# Substitutions in a Minibinder Against the Sulfur Carrier Protein ThiS

The target is the bacterial sulfur carrier protein ThiS, a small protein that carries sulfur for thiamin synthesis. The site poses a mixed chemical problem: exposed strands offer greasy side chains and unpaired backbone, but acidic side chains sit among them, with a basic one nearby. A binder has to cover the greasy part without leaving the charges unanswered. Everything here is computed, structures and outcomes alike: each round reports a shift in predicted binding, not a measured one.

Target sequence: MPTTIVLNGESRAMTDGQTVAELLRELGLDPRQVAVERNREIVPRAQHGETVLADGDQLEVVTFVGGG

Starting binder, 82 residues: NARRAYQRALRRAIRITAYVIGKEDGAAEGFLDAVLEFLRRNRESDDMTVEDAVNFARERGFTEDADELRRRMDQVDFSAAQ

Predicted starting complex, target first:
Amino acid sequence: MPTTIVLNGESRAMTDGQTVAELLRELGLDPRQVAVERNREIVPRAQHGETVLADGDQLEVVTFVGGG
Amino acid sequence: NARRAYQRALRRAIRITAYVIGKEDGAAEGFLDAVLEFLRRNRESDDMTVEDAVNFARERGFTEDADELRRRMDQVDFSAAQ
Repeated sequence: MPTTIVLNGESRAMTDGQTVAELLRELGLDPRQVAVERNREIVPRAQHGETVLADGDQLEVVTFVGGG
Repeated sequence: NARRAYQRALRRAIRITAYVIGKEDGAAEGFLDAVLEFLRRNRESDDMTVEDAVNFARERGFTEDADELRRRMDQVDFSAAQ
């Protein structure tokens, strides 16, 4: 059964048991250049690989470009 | 419409960036709360700016943390979230 999340305000079907790290790879995003919030709490980069997405999760992803 | 979509993305980015500064990078106590209060007061705004949030926090004494918010927000890539 597919998991459905809300990503940046839009519903998205995911593979059951998919992690934040796997989602970022599917989106083509470098985890070193993003901040991820799940259900109003930051998911630290070290926890991306173990954070399993659940049906109904509210996910917000912000991408930063280099340029400092 | 595009203005409202941009405002939602902007509020999202400000909240997340302030959260990282406040919870993970050792900002002064109260900085995140100030930014969240600003966002609450401006929930319905069509024309909010990063400088509005920065100034709100600076007025409450969080000068260095507000300047860090500005620096990080200058690097947000709104095009990647399309």

On the target, V61, V62, I42 and F64 supply the greasy surface, E37 and E60 the negative charge, and R40 a positive charge. The binder meets them mainly with helix 1. Its R12 and R15 form salt bridges with target E60 and E37, while A13, I16, Y19 and V20 make nonpolar contacts. At the other end, Q75 and D77 pair backbone to backbone with target V65 and T63, and V76 covers V62 and F64. Each round below starts from the baseline, the best design so far.

## 1. Round 1: I16L

I16, in the middle of helix 1, rests against target E37, E60 and V62. The substitution swaps one greasy side chain for another of the same size. The variant is about as good a predicted binder as the baseline, which stays unchanged. L16 keeps all three contacts and adds A35 and V61. The likely reason for the small effect is that the chemistry is nearly the same, though the extra contacts bring no visible gain.

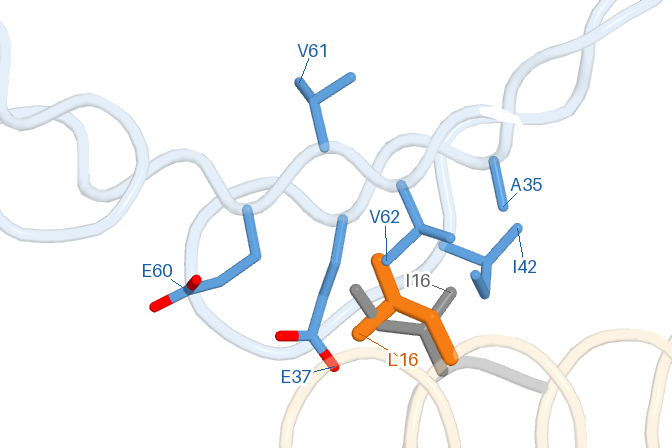
Close-up of I16L, with the old side chain in gray, the new one in orange and target residues A35, E37, I42, E60, V61 and V62 in blue. These views use one predicted model apiece and draw its polar contacts as dashes; the text counts only contacts that most of the models share.

## 2. Round 2: R12M + R15M + Q75L

Three polar residues become greasy together. R12 bonds to the backbone of target N8, lies against N8, E60 and V62, and forms a salt bridge with E60. R15 forms a salt bridge with target E37, and Q75, in helix 4, pairs through its backbone with V65. The triple variant is a poorer predicted binder, and the baseline stands. The model does not place it confidently, so its new contacts cannot be read. Losing two positive charges opposite target acids probably contributes, but the three effects cannot be separated.

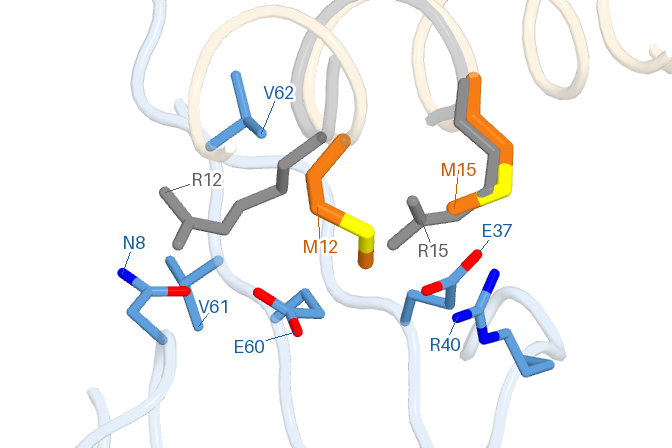
Close-up of R12M and R15M, laid onto the earlier design's pose, with target residues N8, E37, R40, E60, V61 and V62.

## 3. Round 3: Y19R

Y19 sits further along helix 1, where its only target contact is I42. Here a neutral aromatic ring gives way to a long, positively charged chain. By prediction this is a far better binder, and Y19R is carried forward. R19 keeps the contact with target I42, reaches E37 and R40, and forms a salt bridge with E37; nearby, binder K23 now touches I42 as well. The gain plausibly comes from answering the charge of E37, which seems to outweigh the closeness of R19 to the like-charged R40.

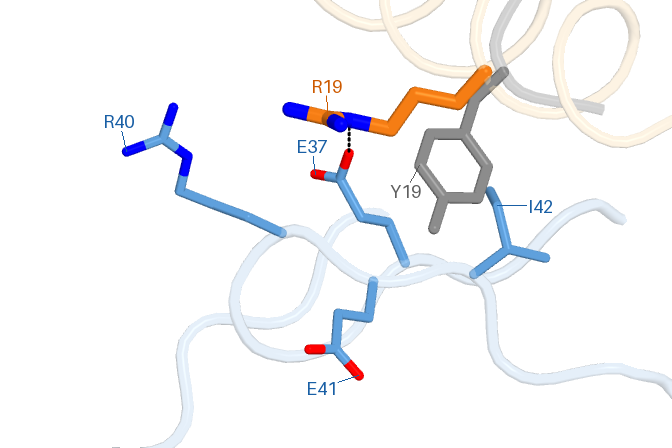
Close-up of Y19R, with target residues E37, R40, E41 and I42.

## 4. Round 4: R8M + R12E + A13G

All three substitutions fall in helix 1. R8 has no steady target contact. R12 bonds to both the backbone and side chain of target N8 and forms a salt bridge with E60, and A13 touches V62. The combination is a far poorer predicted binder, so the baseline is kept. Again the variant has no reliable placement from which to read contacts. R12E sets a negative charge where target E60 is also negative, a likely source of repulsion, but R8M and A13G may share the blame.

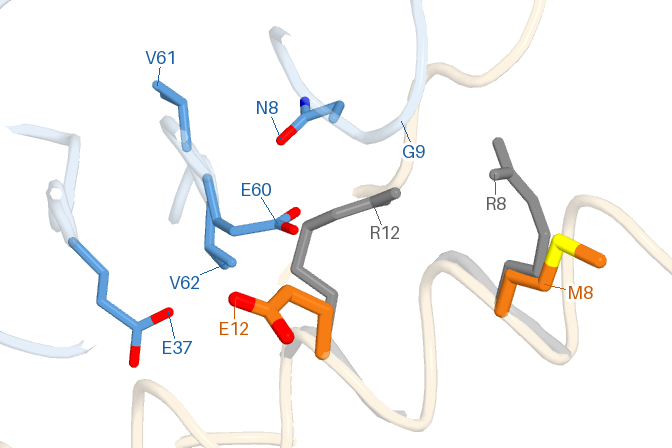
Close-up of R8M and R12E, laid onto the earlier design's pose, with target residues N8, G9, E37, E60, V61 and V62.

## 5. Round 5: T17I

T17, on helix 1, only grazes target F64. Isoleucine is larger and wholly nonpolar. The prediction hardly moves, and the baseline remains as it was. I17 does settle against F64, as its greasy character would suggest, but K23 loses its contact with target I42. One contact gained and one lost may explain the flat result.

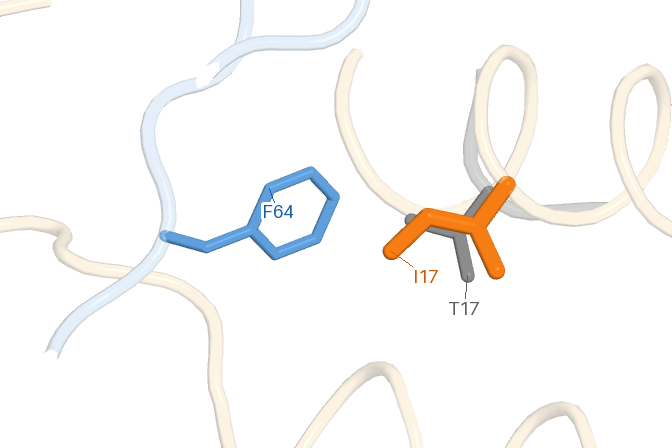
Close-up of T17I, with target residue F64.

## 6. Round 6: D74A

D74 lies in helix 4, just before the stretch that pairs with the target, and has no steady contact of its own. Alanine removes its charge. The variant ranks level with the baseline as a predicted binder and is not carried forward. A74 touches nothing on the target either, which fits the lack of effect.

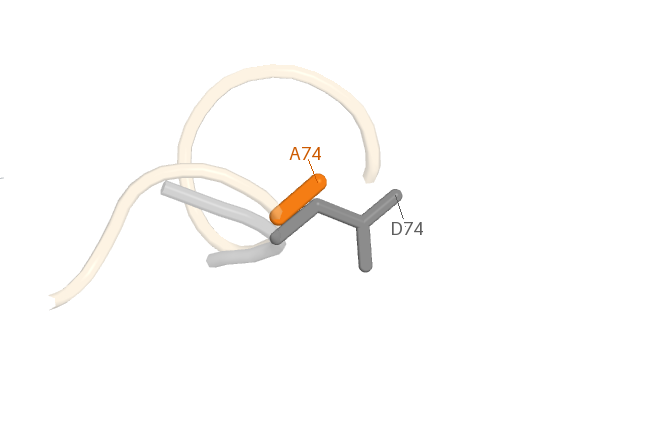
Close-up of D74A, with no target residue close enough to be drawn.

## 7. Round 7: R11K

R11 is next to R12 in sequence but makes no steady target contact. The substitution preserves the positive charge. Predicted binding is again about equal, and the baseline does not change. K11 is also free of the target, so neither contact nor charge gives a reason for a shift.

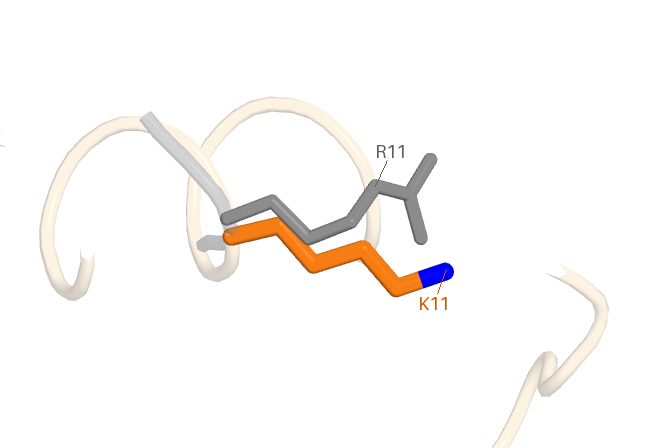
Close-up of R11K, with no target residue close enough to be drawn.

## 8. Round 8: D77S

D77, in the loop after helix 4, pairs backbone to backbone with target T63 and also touches T63 and V65. Serine is smaller and uncharged. This variant is a poorer predicted binder, and D77 stays in the baseline. S77 retains the backbone pairing and the contact with T63 but no longer reaches V65. The shorter reach is a plausible cause; the loss of charge may matter too, though no contact shows how.

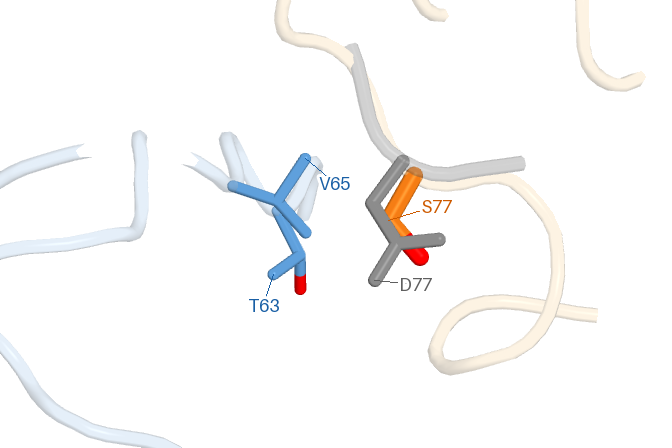
Close-up of D77S, with target residues T63 and V65.

## 9. Round 9: R19W

This round returns to position 19, where R19 touches target E37, R40 and I42 and forms a salt bridge with E37. Tryptophan brings a large aromatic ring and no charge. The result is a far poorer predicted binder, and R19 is retained. W19 touches only I42. Elsewhere, R12 loses its bonds to target N8 and R15 a salt bridge with E60. Leaving E37 without its partner at this position is the likeliest fault, made worse by the losses around it.

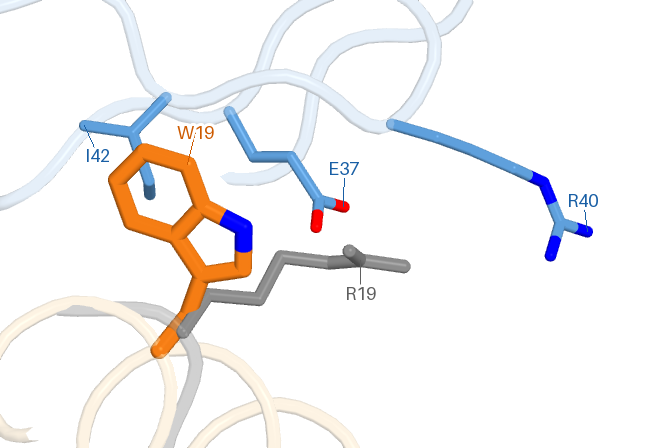
Close-up of R19W, with target residues E37, R40 and I42.

## 10. Round 10: I16V + R43E + Q75K

I16 touches target E37, E60 and V62. R43, in a loop, has no steady target contact, and Q75 pairs through its backbone with V65. The triple variant is a far better predicted binder, and all three substitutions join the baseline. V16 touches A35, E37 and V62 but not E60; E43 still makes no contact; K75 keeps the same backbone pairing. These contacts do not explain so large a gain, and the three changes arrive together, so the credit stays with the set.

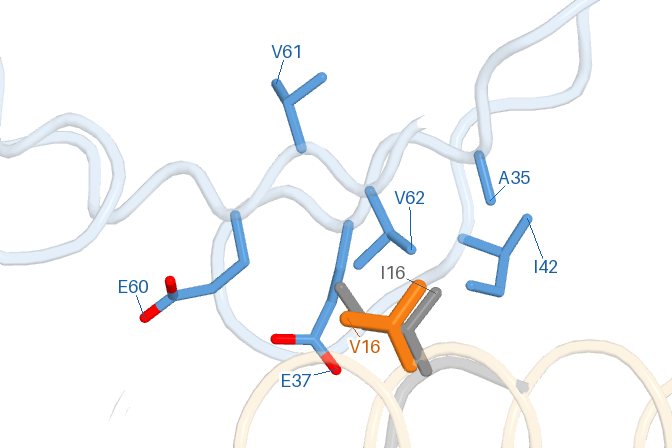
Close-up of I16V, with target residues A35, E37, I42, E60, V61 and V62.

## 11. Round 11: T17I

The substitution from round 5 is repeated on the new baseline, where T17 still only grazes target F64. Once more the variant is neither a better nor a poorer predicted binder, and T17 stays. I17 lies against F64 and D77 now touches it too, while A80 loses its contact with T63. As before, a greasy gain arrives with a loss elsewhere.

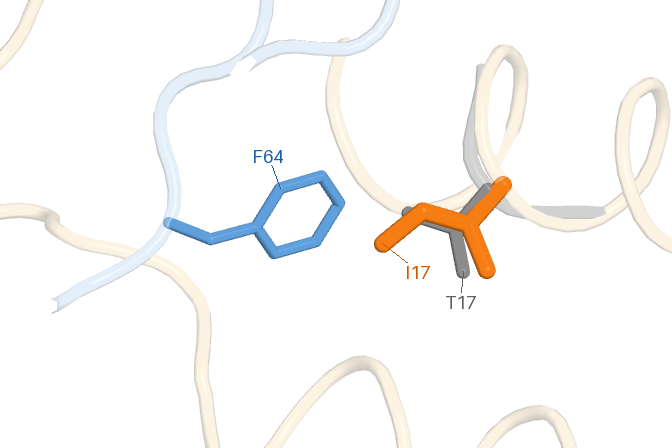
Close-up of T17I on the updated baseline, with target residue F64.

## 12. Round 12: K23Y + E44D + K75R

K23, near the end of helix 1, touches target I42. E44, in a loop, touches nothing steadily, and K75 pairs through its backbone with V65. The combination matches the baseline in predicted binding and is not adopted. Y23 adds P44 to its contact with I42. R75 keeps the backbone pairing, and its side chain bonds to the backbone of V65 and G66. D44 remains without contact. The added contacts bring no predicted gain, and nothing in the modelled interface shows why.

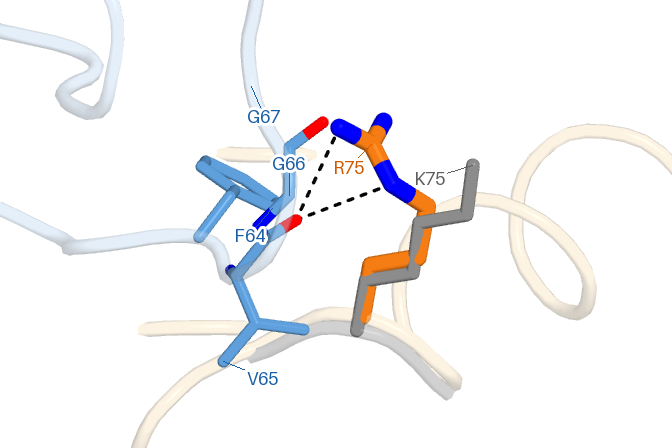
Close-up of K75R, with target residues F64, V65, G66 and G67.

## 13. Round 13: K23Y

Here K23Y is tested alone, again starting from a lysine that touches target I42. The outcome is a predicted binder on a par with the baseline, which keeps K23. Y23 reaches both I42 and P44. An aromatic ring suits these nonpolar neighbors, but it gives up a positive charge, and the two may roughly cancel.

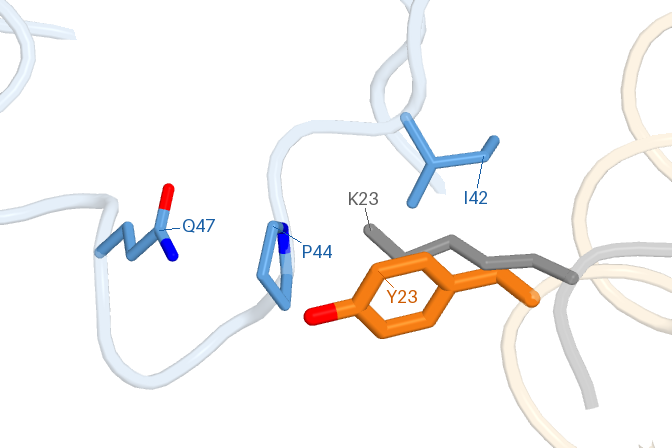
Close-up of K23Y, with target residues I42, P44 and Q47.

## 14. Round 14: R12N

R12 bonds to target N8, touches N8, E60 and V62, and forms a salt bridge with E60. Asparagine is polar but short and uncharged. Even so, predicted binding stays about the same, and R12 remains in the baseline. N12 bonds to E60 and touches it, but the contacts with N8 and V62 are gone. R15 also loses its salt bridge with E60 and moves close to the like-charged R40. The remaining bond to E60 may soften the loss, though the contacts alone would suggest a larger cost.

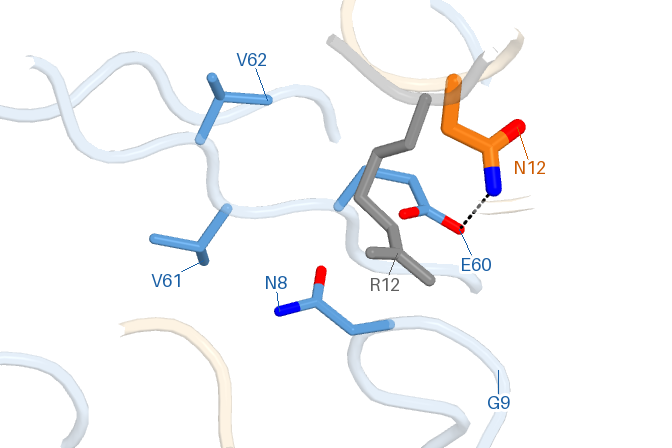
Close-up of R12N, with target residues N8, G9, E60, V61 and V62.

## 15. Round 15: K23Y + L69F + K75R

K23 touches target I42, L69 in helix 4 has no steady target contact, and K75 pairs through its backbone with V65. Together the substitutions leave the prediction level, and none is kept. Y23 touches I42 and P44, F69 stays clear of the target, and R75 adds a side-chain bond to the backbone of V65. This fits the flat result for K23Y alone.

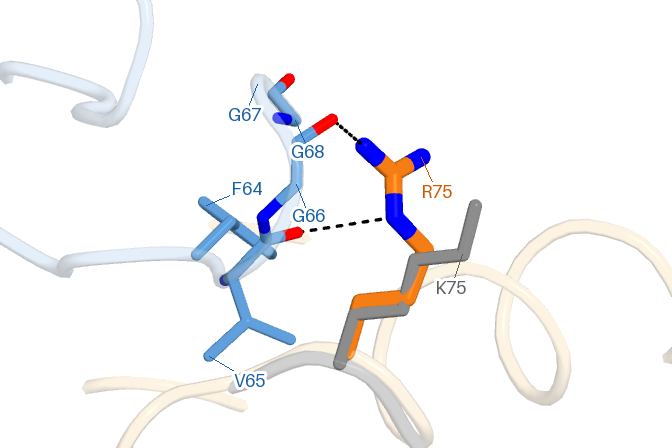
Close-up of K75R, with target residues F64, V65, G66, G67 and G68.

## 16. Round 16: T17I + L69F + K75R

T17 grazes target F64, L69 has no steady contact, and K75 has its backbone pairing with V65. No clear change in predicted binding follows, and the baseline holds. I17, R75 and D77 all touch F64, while A80 lets go of T63. The greasy ring of F64 gains company, yet the prediction does not reward it.

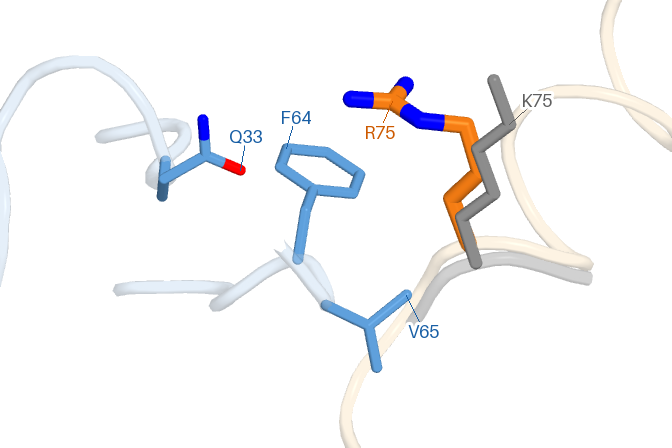
Close-up of K75R, with target residues Q33, F64 and V65.

## 17. Round 17: T17I + K23Y + K75R

The starting contacts are T17 grazing target F64, K23 touching I42, and K75 paired with V65. This combination, too, is roughly an equal predicted binder, so the baseline is unchanged. I17 and D77 touch F64, Y23 touches I42 and P44, and R75 keeps only the backbone pairing; A80 loses T63. The wider nonpolar contact again shows no predicted benefit.

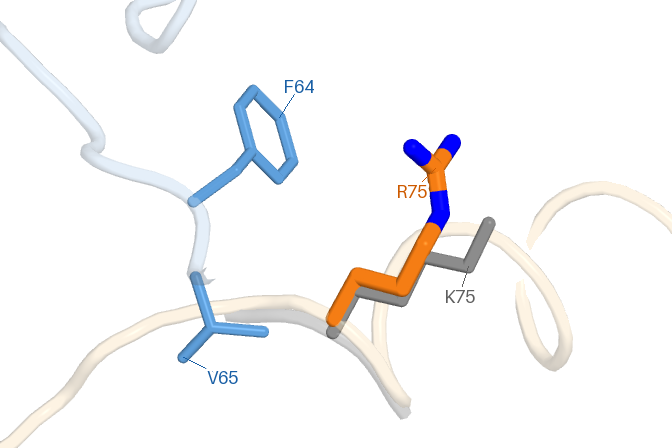
Close-up of K75R, with target residues F64 and V65.

## 18. Round 18: R19E

R19 touches target E37, R40 and I42, forms a salt bridge with E37, and bonds to the backbone of R40. Glutamate reverses its charge. The variant is a poorer predicted binder, and R19 stays. E19 still touches E37 and I42, but now sets like charge against E37. K23 loses I42 while E24 gains it. Repulsion from E37 is the probable reason.

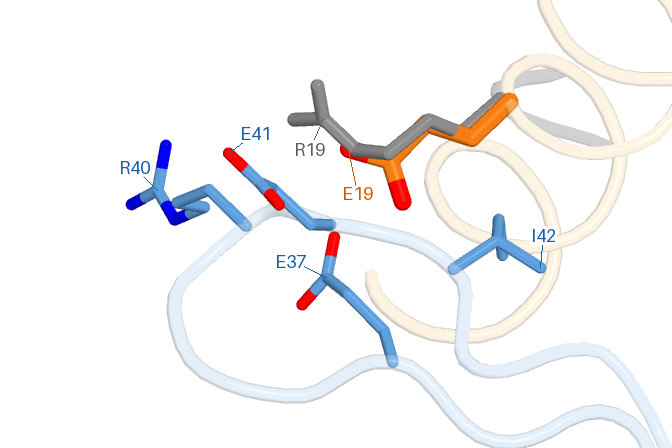
Close-up of R19E, with target residues E37, R40, E41 and I42.

## The final design

The best design is the baseline set in round 10. It carries Y19R, I16V, R43E and Q75K, and is a far better predicted binder than the start.

Final binder: NARRAYQRALRRAIRVTARVIGKEDGAAEGFLDAVLEFLRRNEESDDMTVEDAVNFARERGFTEDADELRRRMDKVDFSAAQ

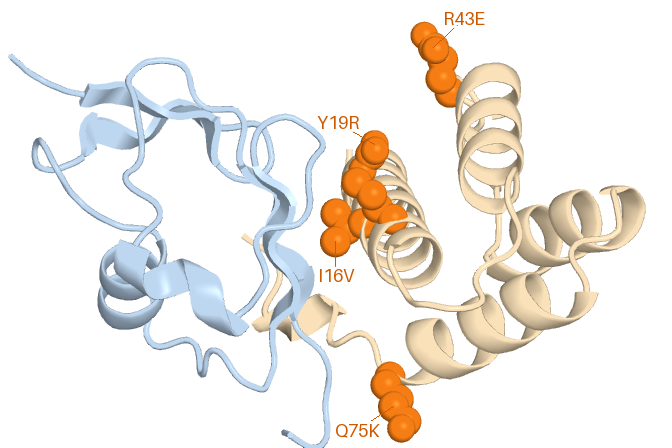
The whole final complex, with the target in pale blue, the binder in pale orange and the side chains that differ from the start as orange spheres.

## What this target wants from a binder

The predictions favor a helix that pairs positive charge with the target's acids and keeps small or medium greasy side chains between them. Position 19 gives the clearest lesson: arginine, facing target E37 and I42, outranks tyrosine, tryptophan and glutamate. A ring there covers I42 but leaves E37 unanswered, and a negative charge opposes it.

Position 16 wants a greasy side chain against target V62. Isoleucine and leucine rank alike, and valine belongs to a winning set, though its own share is unknown. Position 12 faces N8 and E60 and appears to want a polar side chain that is not acidic. Arginine and asparagine rank alike, while methionine and glutamate appear only in losing combinations. R15 also answers the target's acids, but its only substitution comes in a mixed set.

At the other end, the backbone pairing of positions 75 and 77 with target V65 and T63 recurs in every confidently placed variant described at those positions. Lysine at 75 belongs to the winning set and arginine is tolerated in combinations, while aspartate at 77 is favored over serine. Extra greasy contact with F64 from position 17, or with P44 from position 23, earns nothing in these predictions. The things to avoid are acidic side chains facing E37 and, more tentatively, E60, and trading a charge partner for greasy bulk.